A nanobody against a DUF4258 domain-containing protein

Let's begin with a tyrosine. It sat on a helix of our target, a DUF4258 domain-containing protein from a Candidatus Melainabacteria bacterium, offering a binder both an aromatic ring to lean on and a hydroxyl for hydrogen bonding. Every structure and every effect on binding that I describe came from computation, not from experiment.

The target sequence was: MDFSSIDFRLHAVQRMYERGITTVDVKEVMKNGKIIEQYLDDKPFPSYLISGFINEKSLHIVVAIDNKTKKAIIITVYEPDPKLWQAGFEKRR

The starting binder, a nanobody of 117 residues, was: QVQLQESGGGLVQAGGSLRLSCKASGITLSDYNSTWYRQAPGKERELVALILDGILTNTVDSVKGRFTISRDNVQNTVYLEMNNLKPEDTAVYYCNARDISTLEDYWGQGTQVTVSS

Modelled complex:
């Protein structure tokens, strides 16, 4: 992924507010996390699922990339459910 | 004792402006995320605006471009600047502060905003 700025959609900000996830947390996962799924047909821009850890907590970020402006748009952020994800939170059960 | 005190509400004609304030005591707002909610008669309380980390702001679509949330750390106060007010903005407006780390939150008592046509 190639981006130079990060914007947040309302849903992502609301989730961050609800769960105490900071902008620092999101930026850390965007920098050091792993793309585990790609949704290249998403409109208006392709989107990606990124998995990473903040200390001991697992965090998933759904992000769209505007490749022309190099803007990353954070669509949502969540702590993945271990009932739906295998250990390590990179593969679905 | 933690207290959030809203002020700045009142009666205004459609197209007018108001600035709401939420002054905190007993906490330091820089350790908190803040939101404004509103509740119209017969409706559930609904989100209006959020400010995270004192700088990341967002508003719901119905007030986008008309309302702005901000925070003044010196005054320990969160603001809601409301422009181009419409009758459908009539509600009691509440501020909320939520501790970033513990998620414990506090509510103000509310301030009435009434927009006449």
């Amino acid at each position: 992924m190639d981006f130079s700025s990060i914007d947040f959609r309302l849903h992502a900000v609301q989730r961050m507010y609800e769960r105490g996830i900071t902008t620092v947390d999101v930026k850390e996962v965007m920098k050091n996390g792993k793309i585990i799924e790609q949704y290249l047909d998403d409109k208006p821009f392709p989107s990606y699922l990124i998995s990473g850890f903040i200390n001991e907590k697992s965090l998933h970020i759904v992000v769209a990339i505007d490749n022309k402006t190099k803007k990353a748009i954070i669509i949502t952020v969540y702590e993945p459910d271990p009932k739906l994800w295998q250990a390590g939170f990179e593969k679905r059960r | 004792q933690v207290q959030l005190q809203e002020s700045g509400g009142g009666l205004v004609q459609a197209g007018g402006s108001l600035r709401l304030s939420c002054k905190a005591s007993g906490i330091t707002l820089s350790d908190y995320n803040s939101t404004w909610y509103r509740q119209a008669p017969g409706k559930e309380r609904e989100l209006v605006a959020l400010i995270l980390d004192g700088i990341l702001t967002n508003t719901v679509d119905s007030v986008k471009g008309r309302f702005t949330i901000s925070r003044d750390n010196v005054q320990n106060t969160v603001y809601l600047e409301m422009n181009n007010l419409k009758p459908e903005d009539t509600a009691v407006y509440y501020c909320n502060a939520r501790d970033i780390s513990t998620l414990e939150d506090y509510w103000g008592q509310g301030t009435q905003v009434t927009v006449s046509s």

Numbered sequentially along each chain, rather than by an antibody scheme, our tyrosine was target Y17. The site also took in nearby helical residues such as L10, V13 and M16, along with F8 on a strand and T23 just past a short loop. Each variant was built on the best design so far, which I'll call the baseline.

The first edit was I to A at position 100, in the binder's CDR3, where isoleucine grazed target G20 and T22. In the predictions, this appeared to compromise binding, and it was set aside. Alanine only brushed G20, so even that slight reach toward T22 may have been useful.

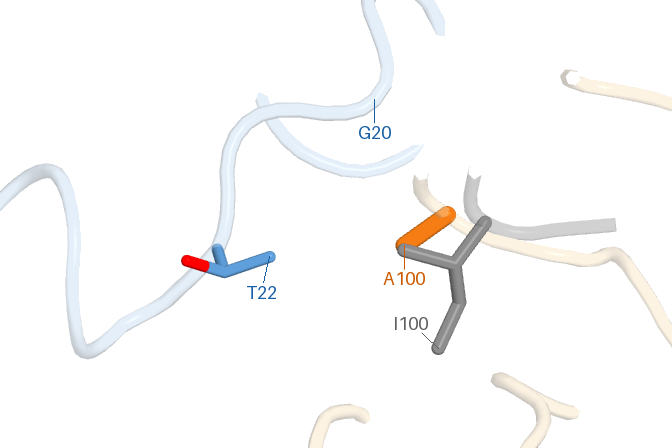
The edit I to A at position 100, with the old side chain in gray, the new one in orange, and target G20 and T22 in blue. Throughout, dashed lines are the polar contacts of just the one model drawn; only those that persist from model to model count as bonds in the text.

Next came L to F at position 52, in CDR2, where leucine nestled against target V13, M16 and Y17. I'd call this a heavy loser for predicted binding. The variant could not be placed reliably on the target. Perhaps the rigid ring was too bulky for the space along the helix.

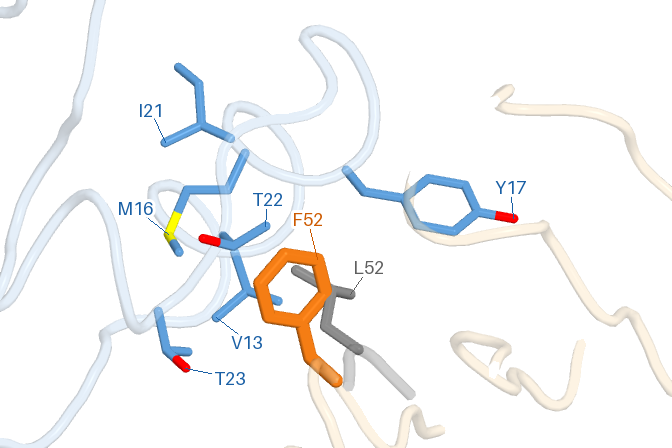
The edit L to F at position 52, with target residues including V13, M16 and Y17.

Then came N to D at position 33, in CDR1, where asparagine lay against target Y17. Relative to the baseline, this greatly weakened the modelled association, and no trustworthy arrangement emerged. The shape hardly changed, so I suspect the cost lay in putting a negative charge against the aromatic ring.

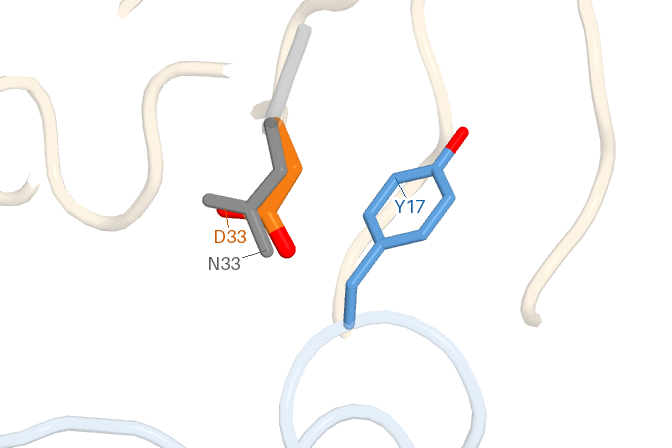
The edit N to D at position 33, beside target Y17.

The next variant carried N to M at position 58, in CDR2. Asparagine hydrogen-bonded to the backbone of target F8 and rested on L10 and V13. By the calculation, the edit appeared neutral, and the baseline stood. Methionine gave up the hydrogen bond but touched target R9, L10 and V13, plausibly an even trade.

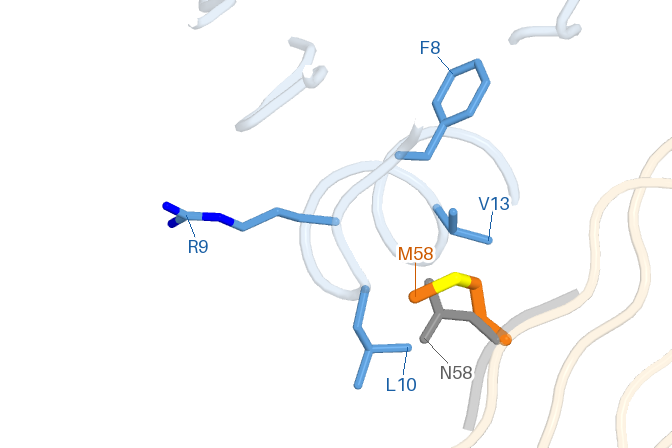
The edit N to M at position 58, with target F8, R9, L10 and V13.

Two edits then came together, S to Q at position 34 and I to A at position 100. The CDR1 serine skimmed target Y17, as the isoleucine did G20 and T22. I'd call the pair a loser for predicted binding. Glutamine found no lasting contact, and alanine just reached target G20. Since the alanine had hurt on its own, glutamine need not have been to blame.

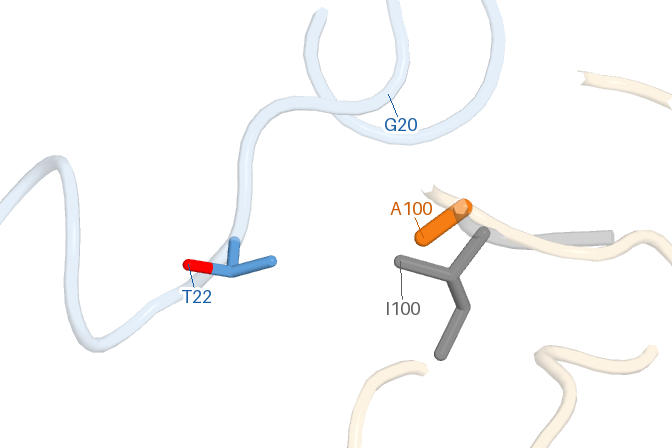
The edit I to A at position 100, with target G20 and T22.

Next was D to T at position 53, in CDR2. Aspartate sat against target T23, hydrogen-bonding to its backbone and side chain. In the model, the edit appeared to compromise binding severely, leaving no dependable pose. A neutral, branched threonine probably could not reproduce the carboxylate's hydrogen bonds.

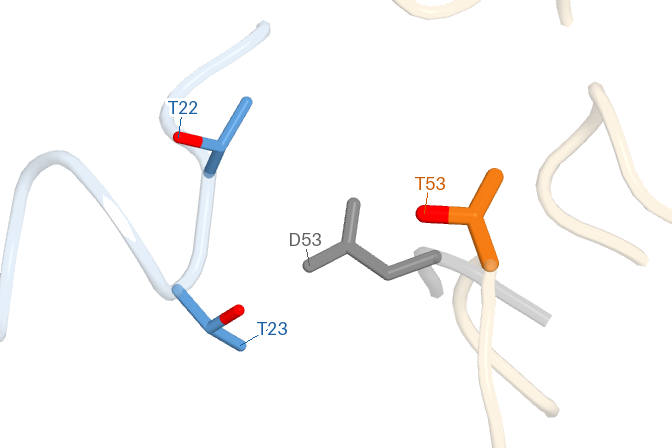
The edit D to T at position 53, near target T22 and T23.

The same hold on target T23 was tested by D to S at position 53. I'd put this down as a loser for computed binding. The placement was again uncertain. Serine has no branch, which suggested that the missing carboxylate mattered beyond any awkwardness in threonine's shape.

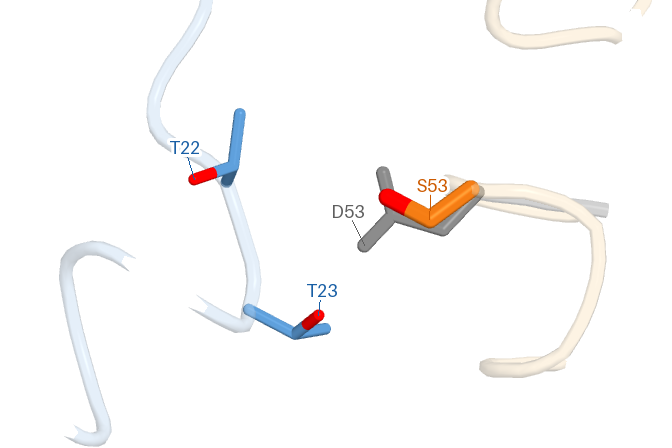
The edit D to S at position 53, near target T22 and T23.

Another variant paired N to S at position 58 with I to A at position 100. The asparagine bonded to the target's F8 backbone and touched L10 and V13, while the isoleucine grazed G20 and T22. Relative to the baseline, the pair strengthened the predicted association, and both edits were carried forward. Serine kept target L10 and V13 without the hydrogen bond, and alanine brushed G20. Alanine alone had lost ground, which pointed to serine as the helpful edit, though the contacts did not explain why.

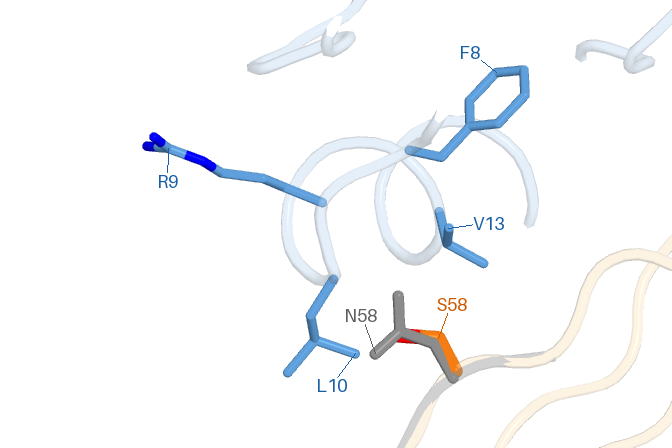
The edit N to S at position 58, with target F8, R9, L10 and V13.

On this new baseline came D to S at position 53, where aspartate still hydrogen-bonded to target T23. As computed, the edit appeared to compromise binding. This time the contacts could be read, and serine scarcely reached T23, making no hydrogen bond. It was probably too short.

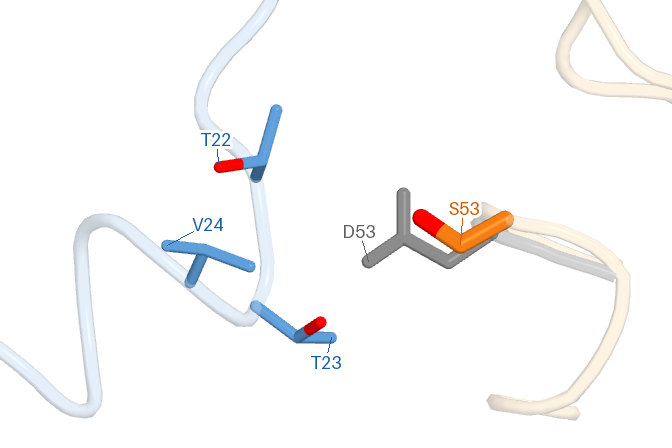
The edit D to S at position 53, with target T22, T23 and V24.

Over in CDR3 came N to H at position 96, where asparagine hydrogen-bonded to target Y17. I'd call this a winner for predicted binding, and it joined the baseline. Histidine bonded to Y17 through both its side chain and its own backbone, and also pressed against it. That fuller engagement apparently outweighed the loss of a contact between binder L56 and target M16.

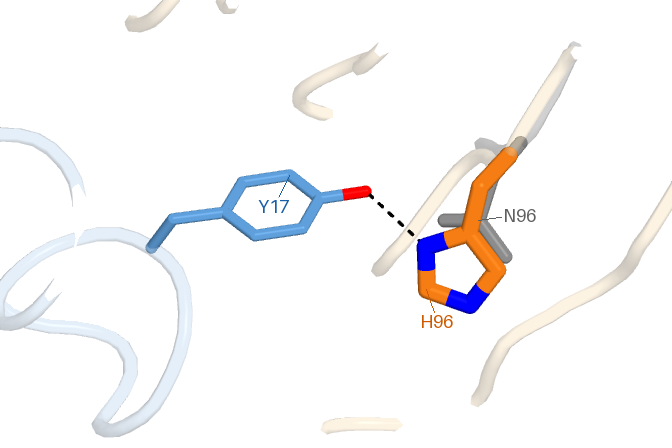
The edit N to H at position 96, beside target Y17.

Next was S to R at position 34, where serine made only glancing contact with target Y17. Against the baseline, this sharply weakened the expected association. No convincing complex formed in the model. A long, charged arginine may have disturbed its neighbours, binder N33 and T35, which both met the tyrosine.

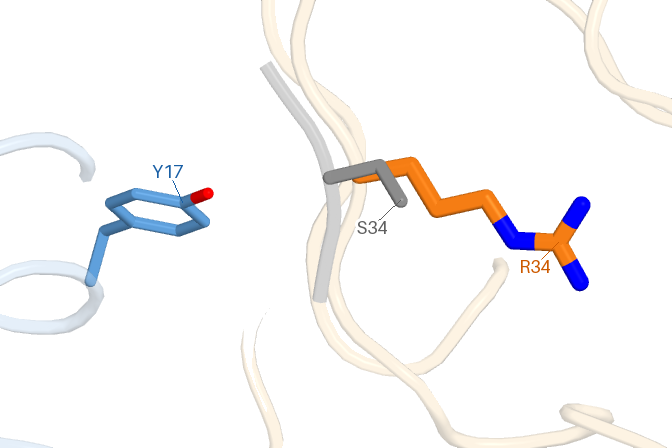
The edit S to R at position 34, beside target Y17.

Then came L to D at position 56, in CDR2, where leucine leaned on target F8, V13 and T23. In the predictions, this appeared to damage binding badly, and the binder's position was left unresolved. Burying a charge against the greasy F8 and V13 was the likely penalty.

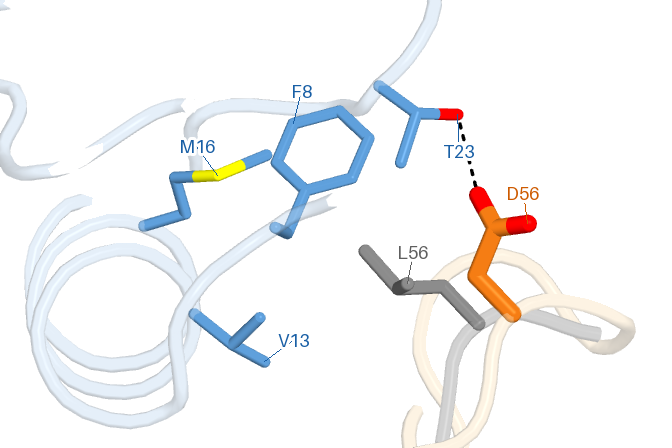
The edit L to D at position 56, with target F8, V13, M16 and T23.

The edit L to F at position 52 returned on the updated baseline, with leucine still tucked against target V13, M16 and Y17. I'd call it a loser for modelled binding, by a wide margin. Again no pose could be trusted, and the intervening edits had presumably made no room for a ring.

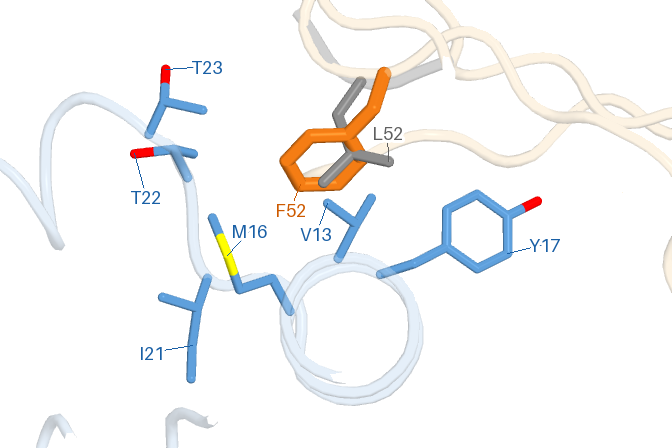
The edit L to F at position 52, among target residues including V13, M16 and Y17.

With binder H96 in place, D to S at position 53 once more replaced the aspartate bonded to target T23. Compared with the baseline, it greatly weakened the predicted association and gave no reliable placement. The added hold on target Y17 seemingly could not make up for losing the carboxylate.

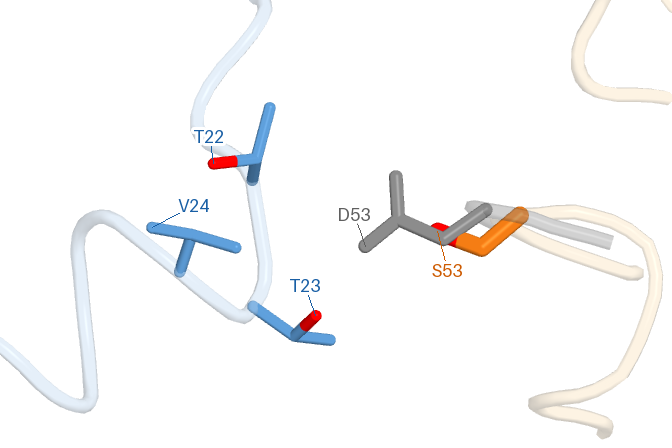
The edit D to S at position 53, alongside target T22, T23 and V24.

Then came D to E at position 53, replacing that same partner of the target's T23 backbone and side chain. By the calculation, this appeared to boost binding, and it entered the baseline. Glutamate preserved the hydrogen bonds and the packing, while binder L56 lost touch with T23. Its extra length may have let the carboxylate sit more comfortably, but the contacts alone did not account for the gain.

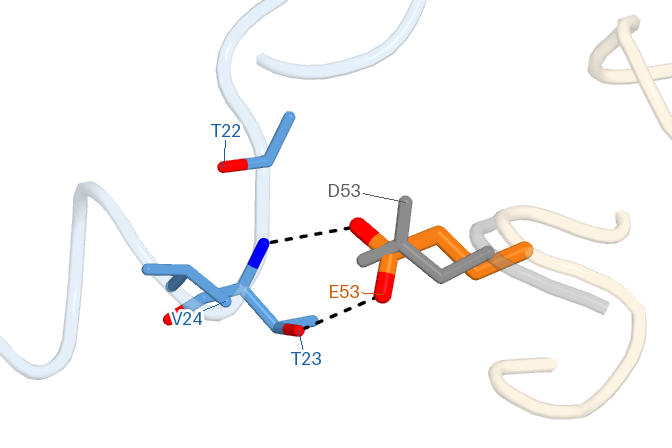
The edit D to E at position 53, with target T22, T23 and V24.

Another variant made the edit S to W at position 58, where serine rested on target L10 and V13. I'd call this a major loser for predicted binding. Tryptophan kept those contacts, added packing on target F8 and bonded to its backbone. Elsewhere, binder L47 gained target L10, while binder L56 regained T23 but came away from F8 and V13. The large ring probably displaced that leucine from its hydrophobic patch, at a cost the new contacts could not repay.

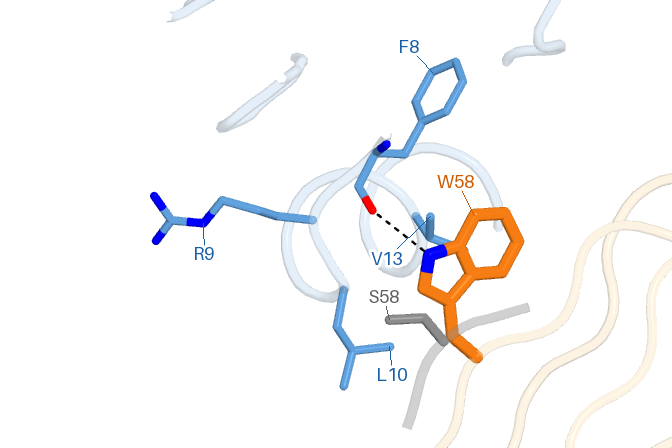
The edit S to W at position 58, with target F8, R9, L10 and V13.

Also in CDR2 came L to I at position 50, where leucine lay against target V13 and Y17. Relative to the baseline, this left the modelled association about the same, and it was not kept. Isoleucine retained those partners and touched target Q14, suggesting that either hydrophobic shape fitted.

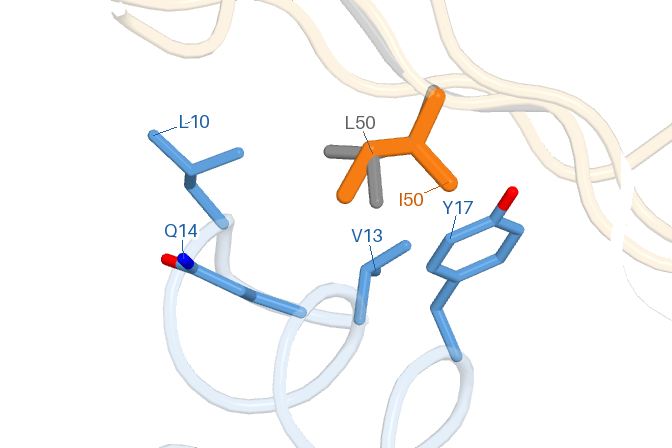
The edit L to I at position 50, with target L10, V13, Q14 and Y17.

The best design overall therefore carried D to E at position 53, N to S at position 58, N to H at position 96 and I to A at position 100. Its interface was modelled with confidence, and its predicted binding was far better than that of the starting nanobody.

Its sequence was: QVQLQESGGGLVQAGGSLRLSCKASGITLSDYNSTWYRQAPGKERELVALILEGILTSTVDSVKGRFTISRDNVQNTVYLEMNNLKPEDTAVYYCHARDASTLEDYWGQGTQVTVSS

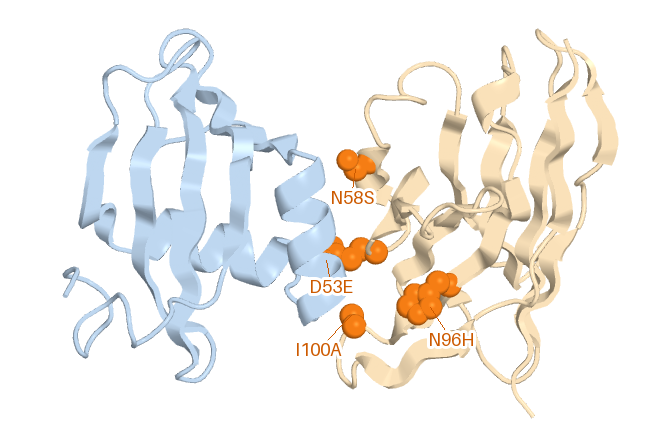
The whole final complex, with the target in pale blue, the binder in pale orange, and the side chains that differ from the start as orange spheres.

So what did this target want? The predictions favored surrounding target Y17, with histidine at binder position 96 and threonine at 35 supplying hydrogen bonds, and binder N33, L50, L52 and R98 packing around it. Opposite target T23 they favored a carboxylate at position 53, glutamate over aspartate. Along the hydrophobic surface around target V13 they favored aliphatic side chains: leucine at 52 and 56, and leucine or isoleucine at 50. At position 58, facing target L10 and V13, a small serine did best, though it was only tried alongside alanine at 100.

What the predictions argued against was a negative charge at binder position 33 or 56, a short hydroxyl side chain at 53, arginine at 34, and a bulky aromatic at 52 or 58, even where the ring brought new contacts of its own.